The target is an M67 family peptidase from a Schekmanbacteria bacterium.

Target sequence: MLSIPSSIYDKLIRQLKKEYPYEGCGALLGKDGRVTEIVEFTNIEKSPTSFQCDPYEQLTLLRRLEEEDIDLLCLYHSHPEGECKPSEKDIRLAQFNCYYLIVLLKNLSNPKAGLFSIKDGRYQEEKLVIE

Starting nanobody, numbered sequentially along the chain rather than by an antibody scheme: QVKLEESGGGLVQAGGSLRLSCAASERNFSIVLMAWFRQAPGAEREFVAVIWVKPDKAYYADSVKGRFTISRDNAKVTVYLQMNNLKREDTAVYFCAVLVNPDPNRLGKLSFYWGQGTQVTVSS

Computed backbone of the complex, before any changes:
């Protein structure tokens, strides 16, 4: 289960809408399944069908996690088209033991979010709570 | 626990080449990335190169692009740094690092492991 404050969720949605029609991405940090901070990544590949989050920003975050008492709870990205679930590429590339949040922006006035765990080529729906 | 051992450092003339190696002593763990950092005297440790296991792709600091190549051995936990056209500003202690998921069932916990470092000295 992942719990996201509504203020952080709103910021996340705003960022992803701003990147439309390209995929946006970032990370949610916190403790014990409770999100306390959002880190937005720069998408260095401007494509509606793929994304590349800045690998230096990602490495910088991972090094910060080494030094601070805070955990990587979730990685998120948007799907401008398609379905609110991990793609085959998403599943293949998943390598962190964290939640994955997918936000479908097919209808910009009604974004849909799904929370998943991804392991060994498979995904499973997980409980998302917006507070 | 991961133990890392660097080798291949030394003294080289500017314009020369060196190949660094870093091997893990053992492991049954999930590797996320392998990287090289460096630290010159009186400076903070700085990023050099990283290779992500998924999608098996390398990235470089701007100061070394086109001159350095990071690679890894698919069969073993070993990372390499091929350093070509070396410059005096490349003089530093080079450290390898490995980021792992120590417990695949434990959310949000990642562990960095660092080698002891190998000295690279580029003479004029």

None of these binders has been made or tested; every structure and outcome is computed.

## Candidate 1: R106K

We begin in the nanobody's CDR3, where R106 hydrogen-bonds through its backbone to the target's N97. With R106K, predicted binding moves neither up nor down, so the starting design remains the incumbent, our best so far. Lysine keeps both the bond and the positive charge. A backbone contact probably asks little of the side chain.

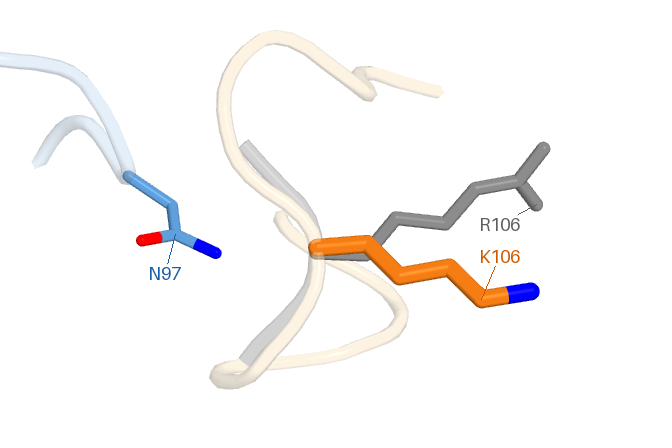
R106K beside target N97, with the old side chain in gray, the new one in orange and the target in blue. Only one of the repeated predictions is pictured each time, with dashes for its possible hydrogen bonds; the description keeps to bonds found in a majority of the models.

## Candidate 2: V32I/L107P

The binder's V32, in CDR1, rests against target Q95 and F96, while its L107, in CDR3, lies along target N97, C98 and Y99. Once V32I/L107P is in the sequence, predicted affinity is about the same, and we keep the incumbent. I32 retains valine's partners, but P107 comes away from the target, and hydrogen bonds from binder K54, P104 and R106 disappear. The contacts don't explain why those losses cost so little.

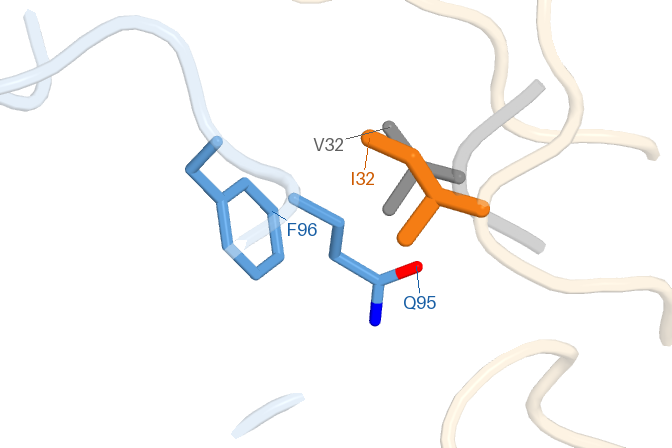
V32I with target Q95 and F96.

## Candidate 3: L99W/R106A

In CDR3, L99 touches L62 on a target helix, and R106 has its backbone bond to N97. The L99W/R106A variant is predicted to bind about as tightly as the incumbent, which stays. W99 spreads across target L59, L62 and R63, but binder F112 loses L62 and R63, and A106 only grazes N97. The tryptophan may simply be taking over surface that a neighbor already covered.

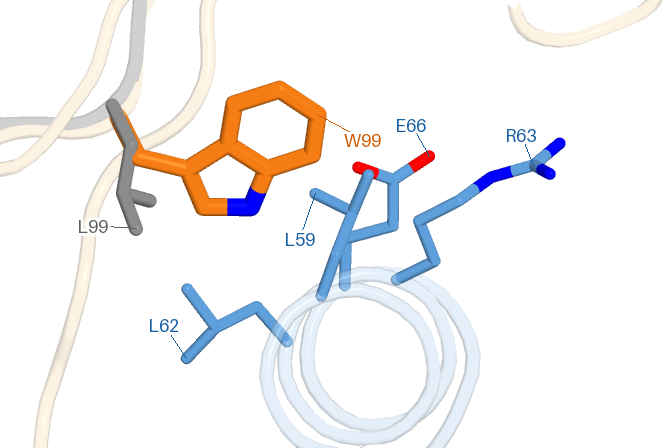
L99W with target L59, L62, R63 and E66.

## Candidate 4: V32W/Y59M

Here we change V32, next to target Q95 and F96, along with CDR2's Y59, which hydrogen-bonds to target Q52 and leans on target P55. Under V32W/Y59M, computed affinity drops sharply, and we discard the pair. W32 additionally reaches N97, while M59 touches target P55 and Y56 but gives up Q52. Either the bulk at 32 or the missing ring at 59 could be responsible.

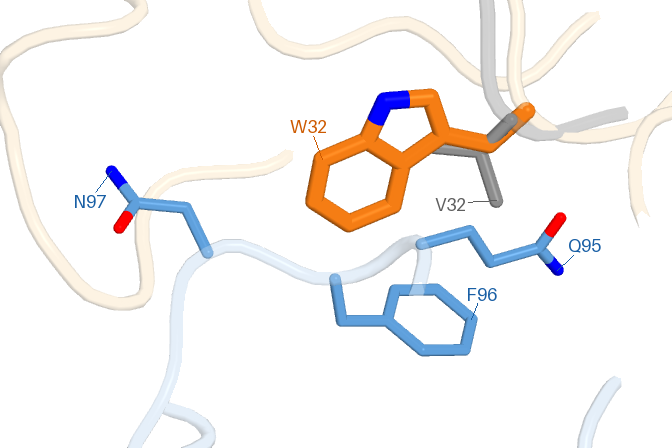
V32W with target Q95, F96 and N97.

## Candidate 5: V32E/D103N

Again we change V32 beside target Q95 and F96, now with CDR3's D103, whose backbone bonds to target N97. In the prediction, V32E/D103N performs worse than the incumbent. E32 keeps its neighbors and adds a backbone bond to Q95, but binder K54 loses its own backbone bond there, and N103 hardly meets N97. A charge beside the greasy F96 may be unwelcome, though the lost bonds could matter just as much.

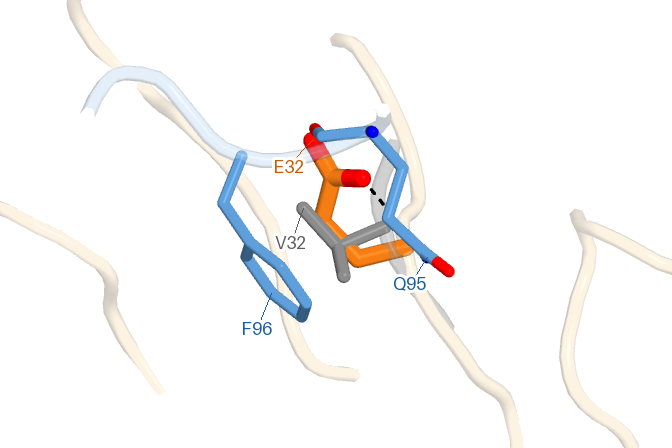
V32E with target Q95 and F96.

## Candidate 6: K109L/L110E

These positions are neighbors in CDR3. K109 forms a salt bridge with target D71, despite the like charge of target K31 nearby, and L110 sits against target F96. K109L/L110E leaves the nanobody a weaker predicted binder, so we set it aside. L109 finds no lasting partner, while E110 stays by F96 and bonds to the backbone of N97. That bond probably cannot pay for losing a salt bridge and putting a charge against an aromatic ring.

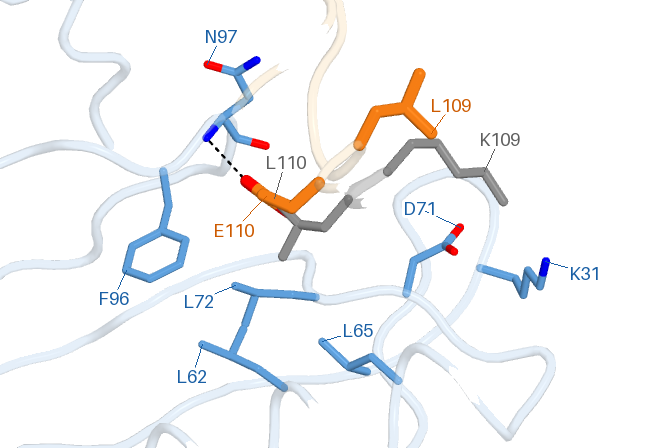
K109L and L110E with target K31, D71, F96 and N97 among the surrounding residues.

## Candidate 7: P55W/L99H

The binder's own P55, in CDR2, just brushes target L93, and its L99 touches target L62. For P55W/L99H, predicted binding heads downward, and the incumbent stands. W55 settles against target Q58 and L93, but binder K54 shifts from L93 to A94. H99 keeps L62, while binder F112 loses it. Removing proline may loosen CDR2, or the more polar histidine may suit L62 poorly.

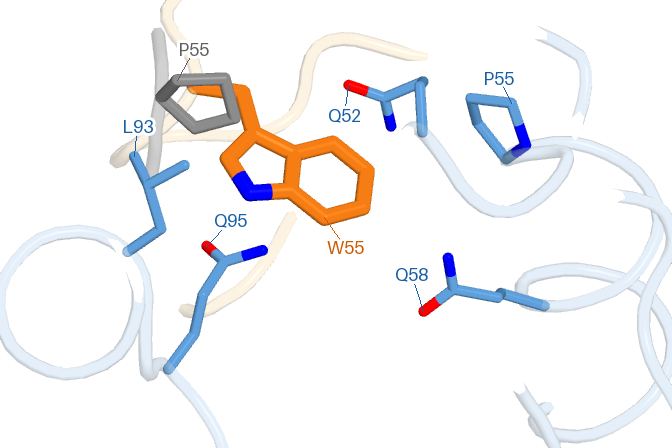
Binder mutation P55W with target Q52, P55, Q58, L93 and Q95.

## Candidate 8: Y59W/L107Y

Binder Y59 contacts target Q52 and P55, and binder L107 runs along target N97, C98 and Y99. With Y59W/L107Y in place, affinity is expected to be essentially unchanged, so neither is kept. Y107 has the same partners as leucine. W59 lies against Q52 and P55 without the hydrogen bond, which suggests that an aromatic ring here may count for more than the bond does.

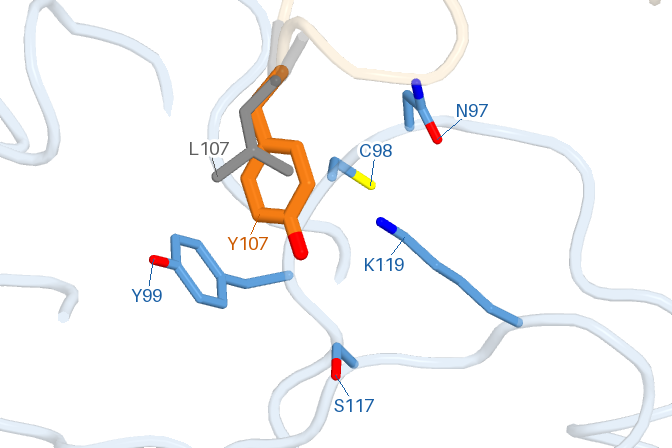
L107Y with target N97, C98, Y99, S117 and K119.

## Candidate 9: V32I/R106K

Now we pair mutations we have already met, at V32 beside target Q95 and F96 and at R106 beside target N97. The V32I/R106K variant is predicted to bind more tightly and becomes the incumbent. Both positions keep their contacts, and binder W52 picks up target L59. Since R106K alone was neutral, it is tempting to think isoleucine fits more snugly against F96, but we have not seen V32I by itself.

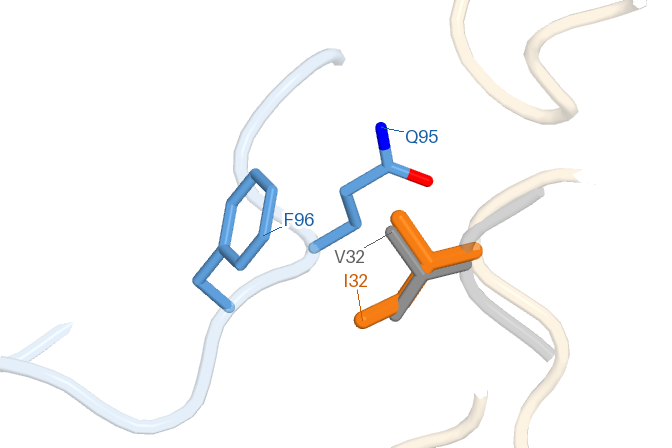
V32I with target Q95 and F96.

## Candidate 10: F112W

F112, late in CDR3, lies on the target helix at L62, R63 and E66. Under F112W, modelled affinity goes up, and we carry the mutation forward. W112 keeps those partners, extends to target L59 and hydrogen-bonds to the backbone of L62, although binder W52 lets go of L59. This time we can credit a single mutation. The likely reason is that tryptophan offers both a broader hydrophobic face and a ring NH to donate.

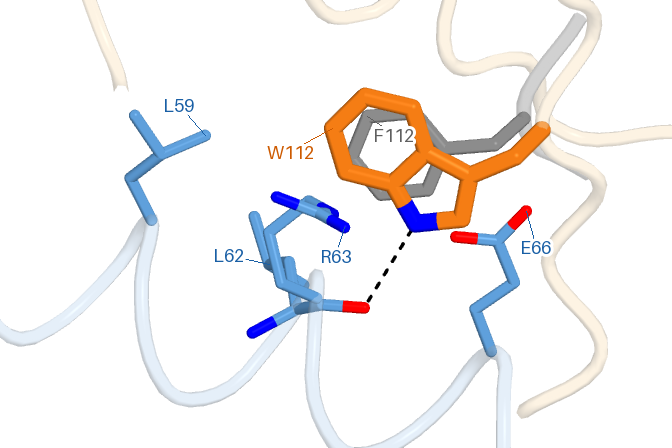
F112W with target L59, L62, R63 and E66.

## Candidate 11: L107P

In the current incumbent, binder L107 rests against target C98 and Y99. L107P is computed to perform worse, so leucine stays. Proline makes only glancing contact with N97, and binder K106 loses its backbone bond to that residue. Proline's short, constrained ring probably cannot reach what leucine did and may bend the loop. In candidate 2, the accompanying V32I may have masked this cost.

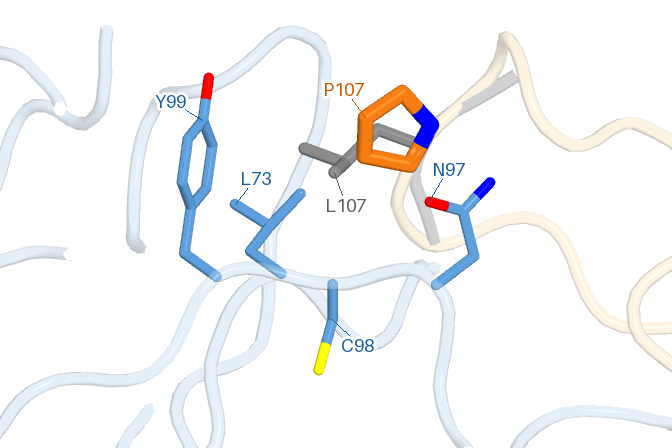
L107P with target L73, N97, C98 and Y99.

## Candidate 12: L33Y/K106G

CDR1's L33 touches target L59, and CDR3's K106 bonds through its backbone to target N97. L33Y/K106G makes for a weaker binder in the model, and we move on without it. G106 keeps the bond and Y33 adds target L62. However, binder W112 trades L59 and R63 for L65, and binder K109 nestles less closely against D71. Tyrosine may be crowding the tryptophan, or glycine may be slackening the loop.

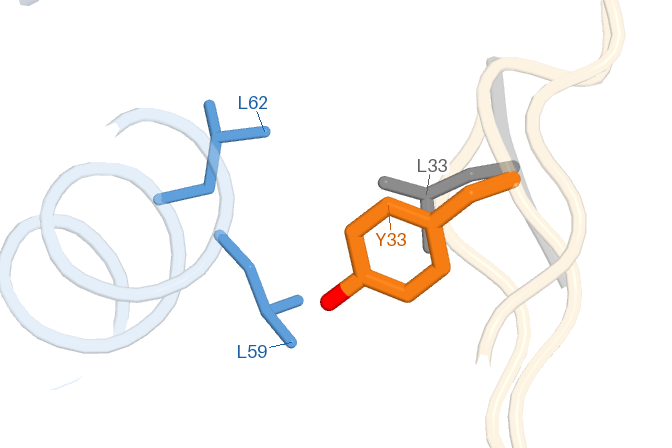
L33Y with target L59 and L62.

## Candidate 13: D56G/L107I

The binder's D56, in CDR2, has no persistent contact with the target, while L107 touches target C98 and Y99. With D56G/L107I, predicted binding moves upward, and we have a new incumbent. G56 likewise stays clear of the target, I107 keeps leucine's partners, and binder N101 gains target F96. These contacts explain little. Glycine might ease a turn in CDR2, or the branched isoleucine might steady CDR3, but we cannot divide the credit.

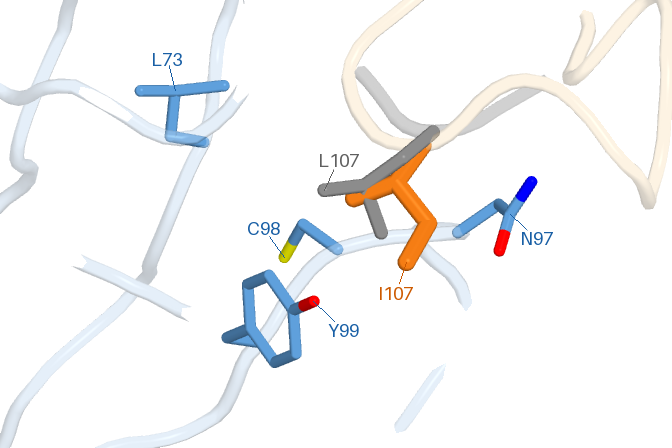
L107I with target L73, N97, C98 and Y99.

## Candidate 14: Y59G/L99F

Binder Y59 now bonds to target Q52 and rests on target P55 and Y56, while binder L99 touches L62. Once Y59G/L99F goes in, expected affinity is far lower, and we reject it. F99 adds target F96, but G59 is left with only a faint touch on Y56. Binder N101 also loses F96, and G108 loses its backbone bond to target L72. Stripping away the tyrosine is a plausible cause, though phenylalanine may disturb CDR3 as well.

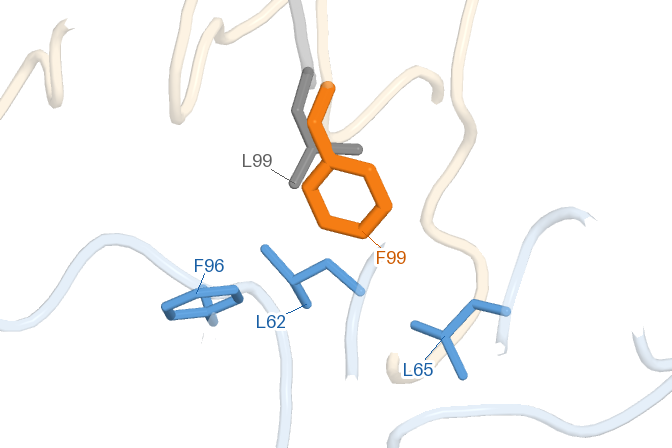
L99F with target L62, L65 and F96.

## Candidate 15: S30R/Y59V

CDR1's S30 only skims target Q95, whereas binder Y59 engages target Q52, P55 and Y56. The S30R/Y59V variant is predicted to bind less tightly than the incumbent, which stays. R30 merely brushes Q95 and D120. V59 holds P55 and Y56 but not Q52, and binder N101 lies less closely against F96 and N97. Every candidate without a ring at 59 has fallen behind, which is suggestive, although each carried a second mutation.

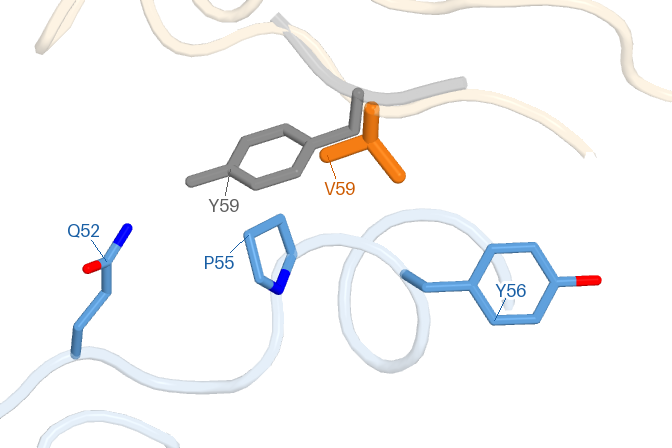
Y59V with target Q52, P55 and Y56.

## Candidate 16: N28T/W52F

N28, in CDR1, has no regular partner on the target, while CDR2's W52 spans target P55, Q58, L62 and F96. Under N28T/W52F, computed affinity holds steady, and the incumbent is unchanged. T28 stays out of the interface, F52 makes only light contacts, and binder V50 loses target L59. The contacts would lead us to expect a loss, so they don't account for the tie.

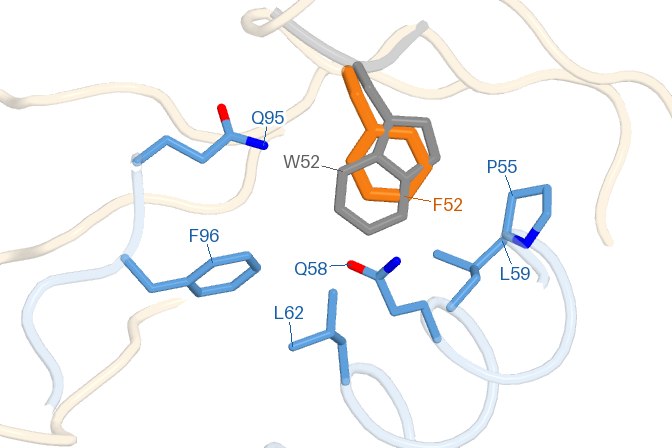
W52F with target P55, Q58, L59, L62, Q95 and F96.

## Candidate 17: W112N

Binder W112 covers target L59, L62, R63 and E66 and bonds to the backbone of L62. W112N is predicted to perform far worse than the incumbent, so tryptophan stays. Asparagine contacts only E66, with a hydrogen bond, and binder W114 loses R63. A small polar group evidently cannot stand in for a broad ring, probably because it leaves the helix's leucines less well covered.

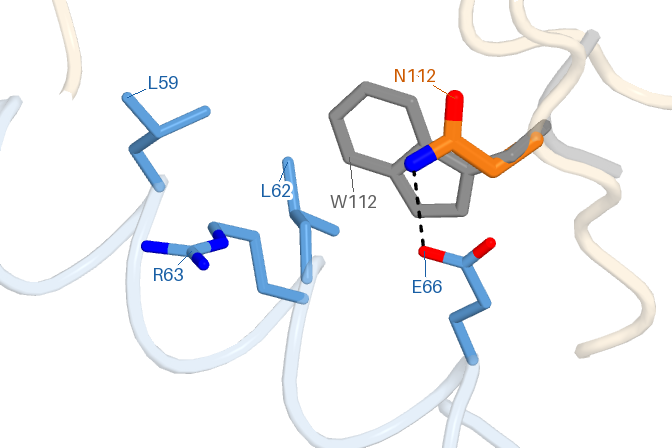
W112N with target L59, L62, R63 and E66.

## Candidate 18: P104L/G108M

Both positions lie in CDR3, where P104 bonds through its backbone to target N97, and G108 pairs backbone to backbone with target L72 and N97. P104L/G108M leaves us a much weaker predicted binder and is dropped. Both new residues make only fleeting contact, and those bonds vanish. So do the salt bridge from binder K109 to D71 and the contact of I107 with target Y99. Proline's rigidity, glycine's freedom or both probably let this loop take its bound shape.

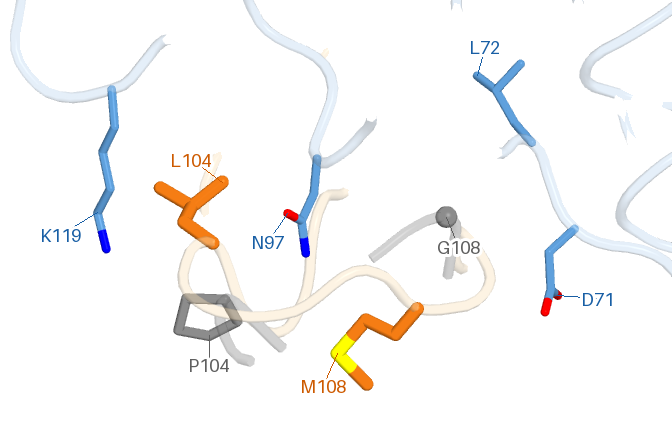
P104L and G108M with target D71, L72, N97 and K119.

## What this target wants

The best design overall is candidate 13, which carries V32I/D56G/K106 in place of R106, together with L107I/F112W. Its predicted binding is far better than that of the starting nanobody, and its interface is modelled with confidence.

Final sequence: QVKLEESGGGLVQAGGSLRLSCAASERNFSIILMAWFRQAPGAEREFVAVIWVKPGKAYYADSVKGRFTISRDNAKVTVYLQMNNLKREDTAVYFCAVLVNPDPNKIGKLSWYWGQGTQVTVSS

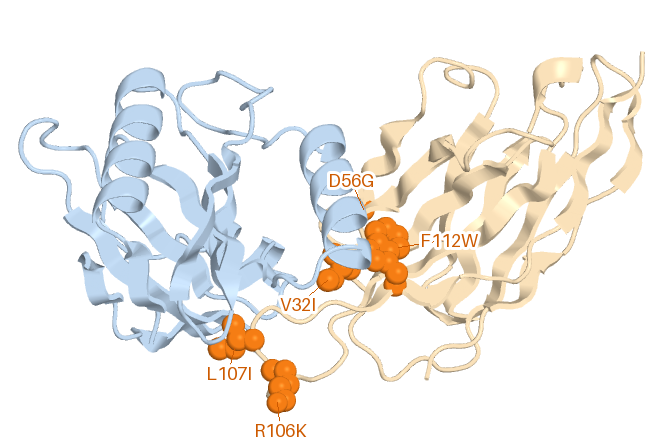
The final complex, with the target in pale blue, the binder in pale orange and the side chains that differ from the start as orange spheres.

On the target helix around L59, L62, R63 and E66, the predictions favor broad hydrophobic cover. The clearest preference is tryptophan at binder position 112, ahead of phenylalanine and far ahead of asparagine. Binder F37, F47, V50, W52, L99 and W114 complete that face, though phenylalanine at 52 appears tolerated. Near target Q52, P55 and Y56, an aromatic residue at binder position 59 looks preferable.

Along the target loop from Q95 to C98, the predictions favor backbone hydrogen bonds flanked by modest hydrophobic side chains. That means keeping binder K54 and the CDR3 shape around N101, D103, P104 and G108, with I32 and L110 against F96 and I107 against C98 and Y99. Binder K109 supplies the salt bridge to D71, while position 106 seems less particular about its side chain.

The clearest things to avoid are a small polar residue at 112 and proline at 107. On the weaker evidence of paired mutations, the predictions also disfavor acidic residues beside F96, great bulk at 32, loss of the ring at 59, and replacing P104 and G108. Added contacts alone are a poor guide, since a larger side chain often gains them while a neighbor loses its own.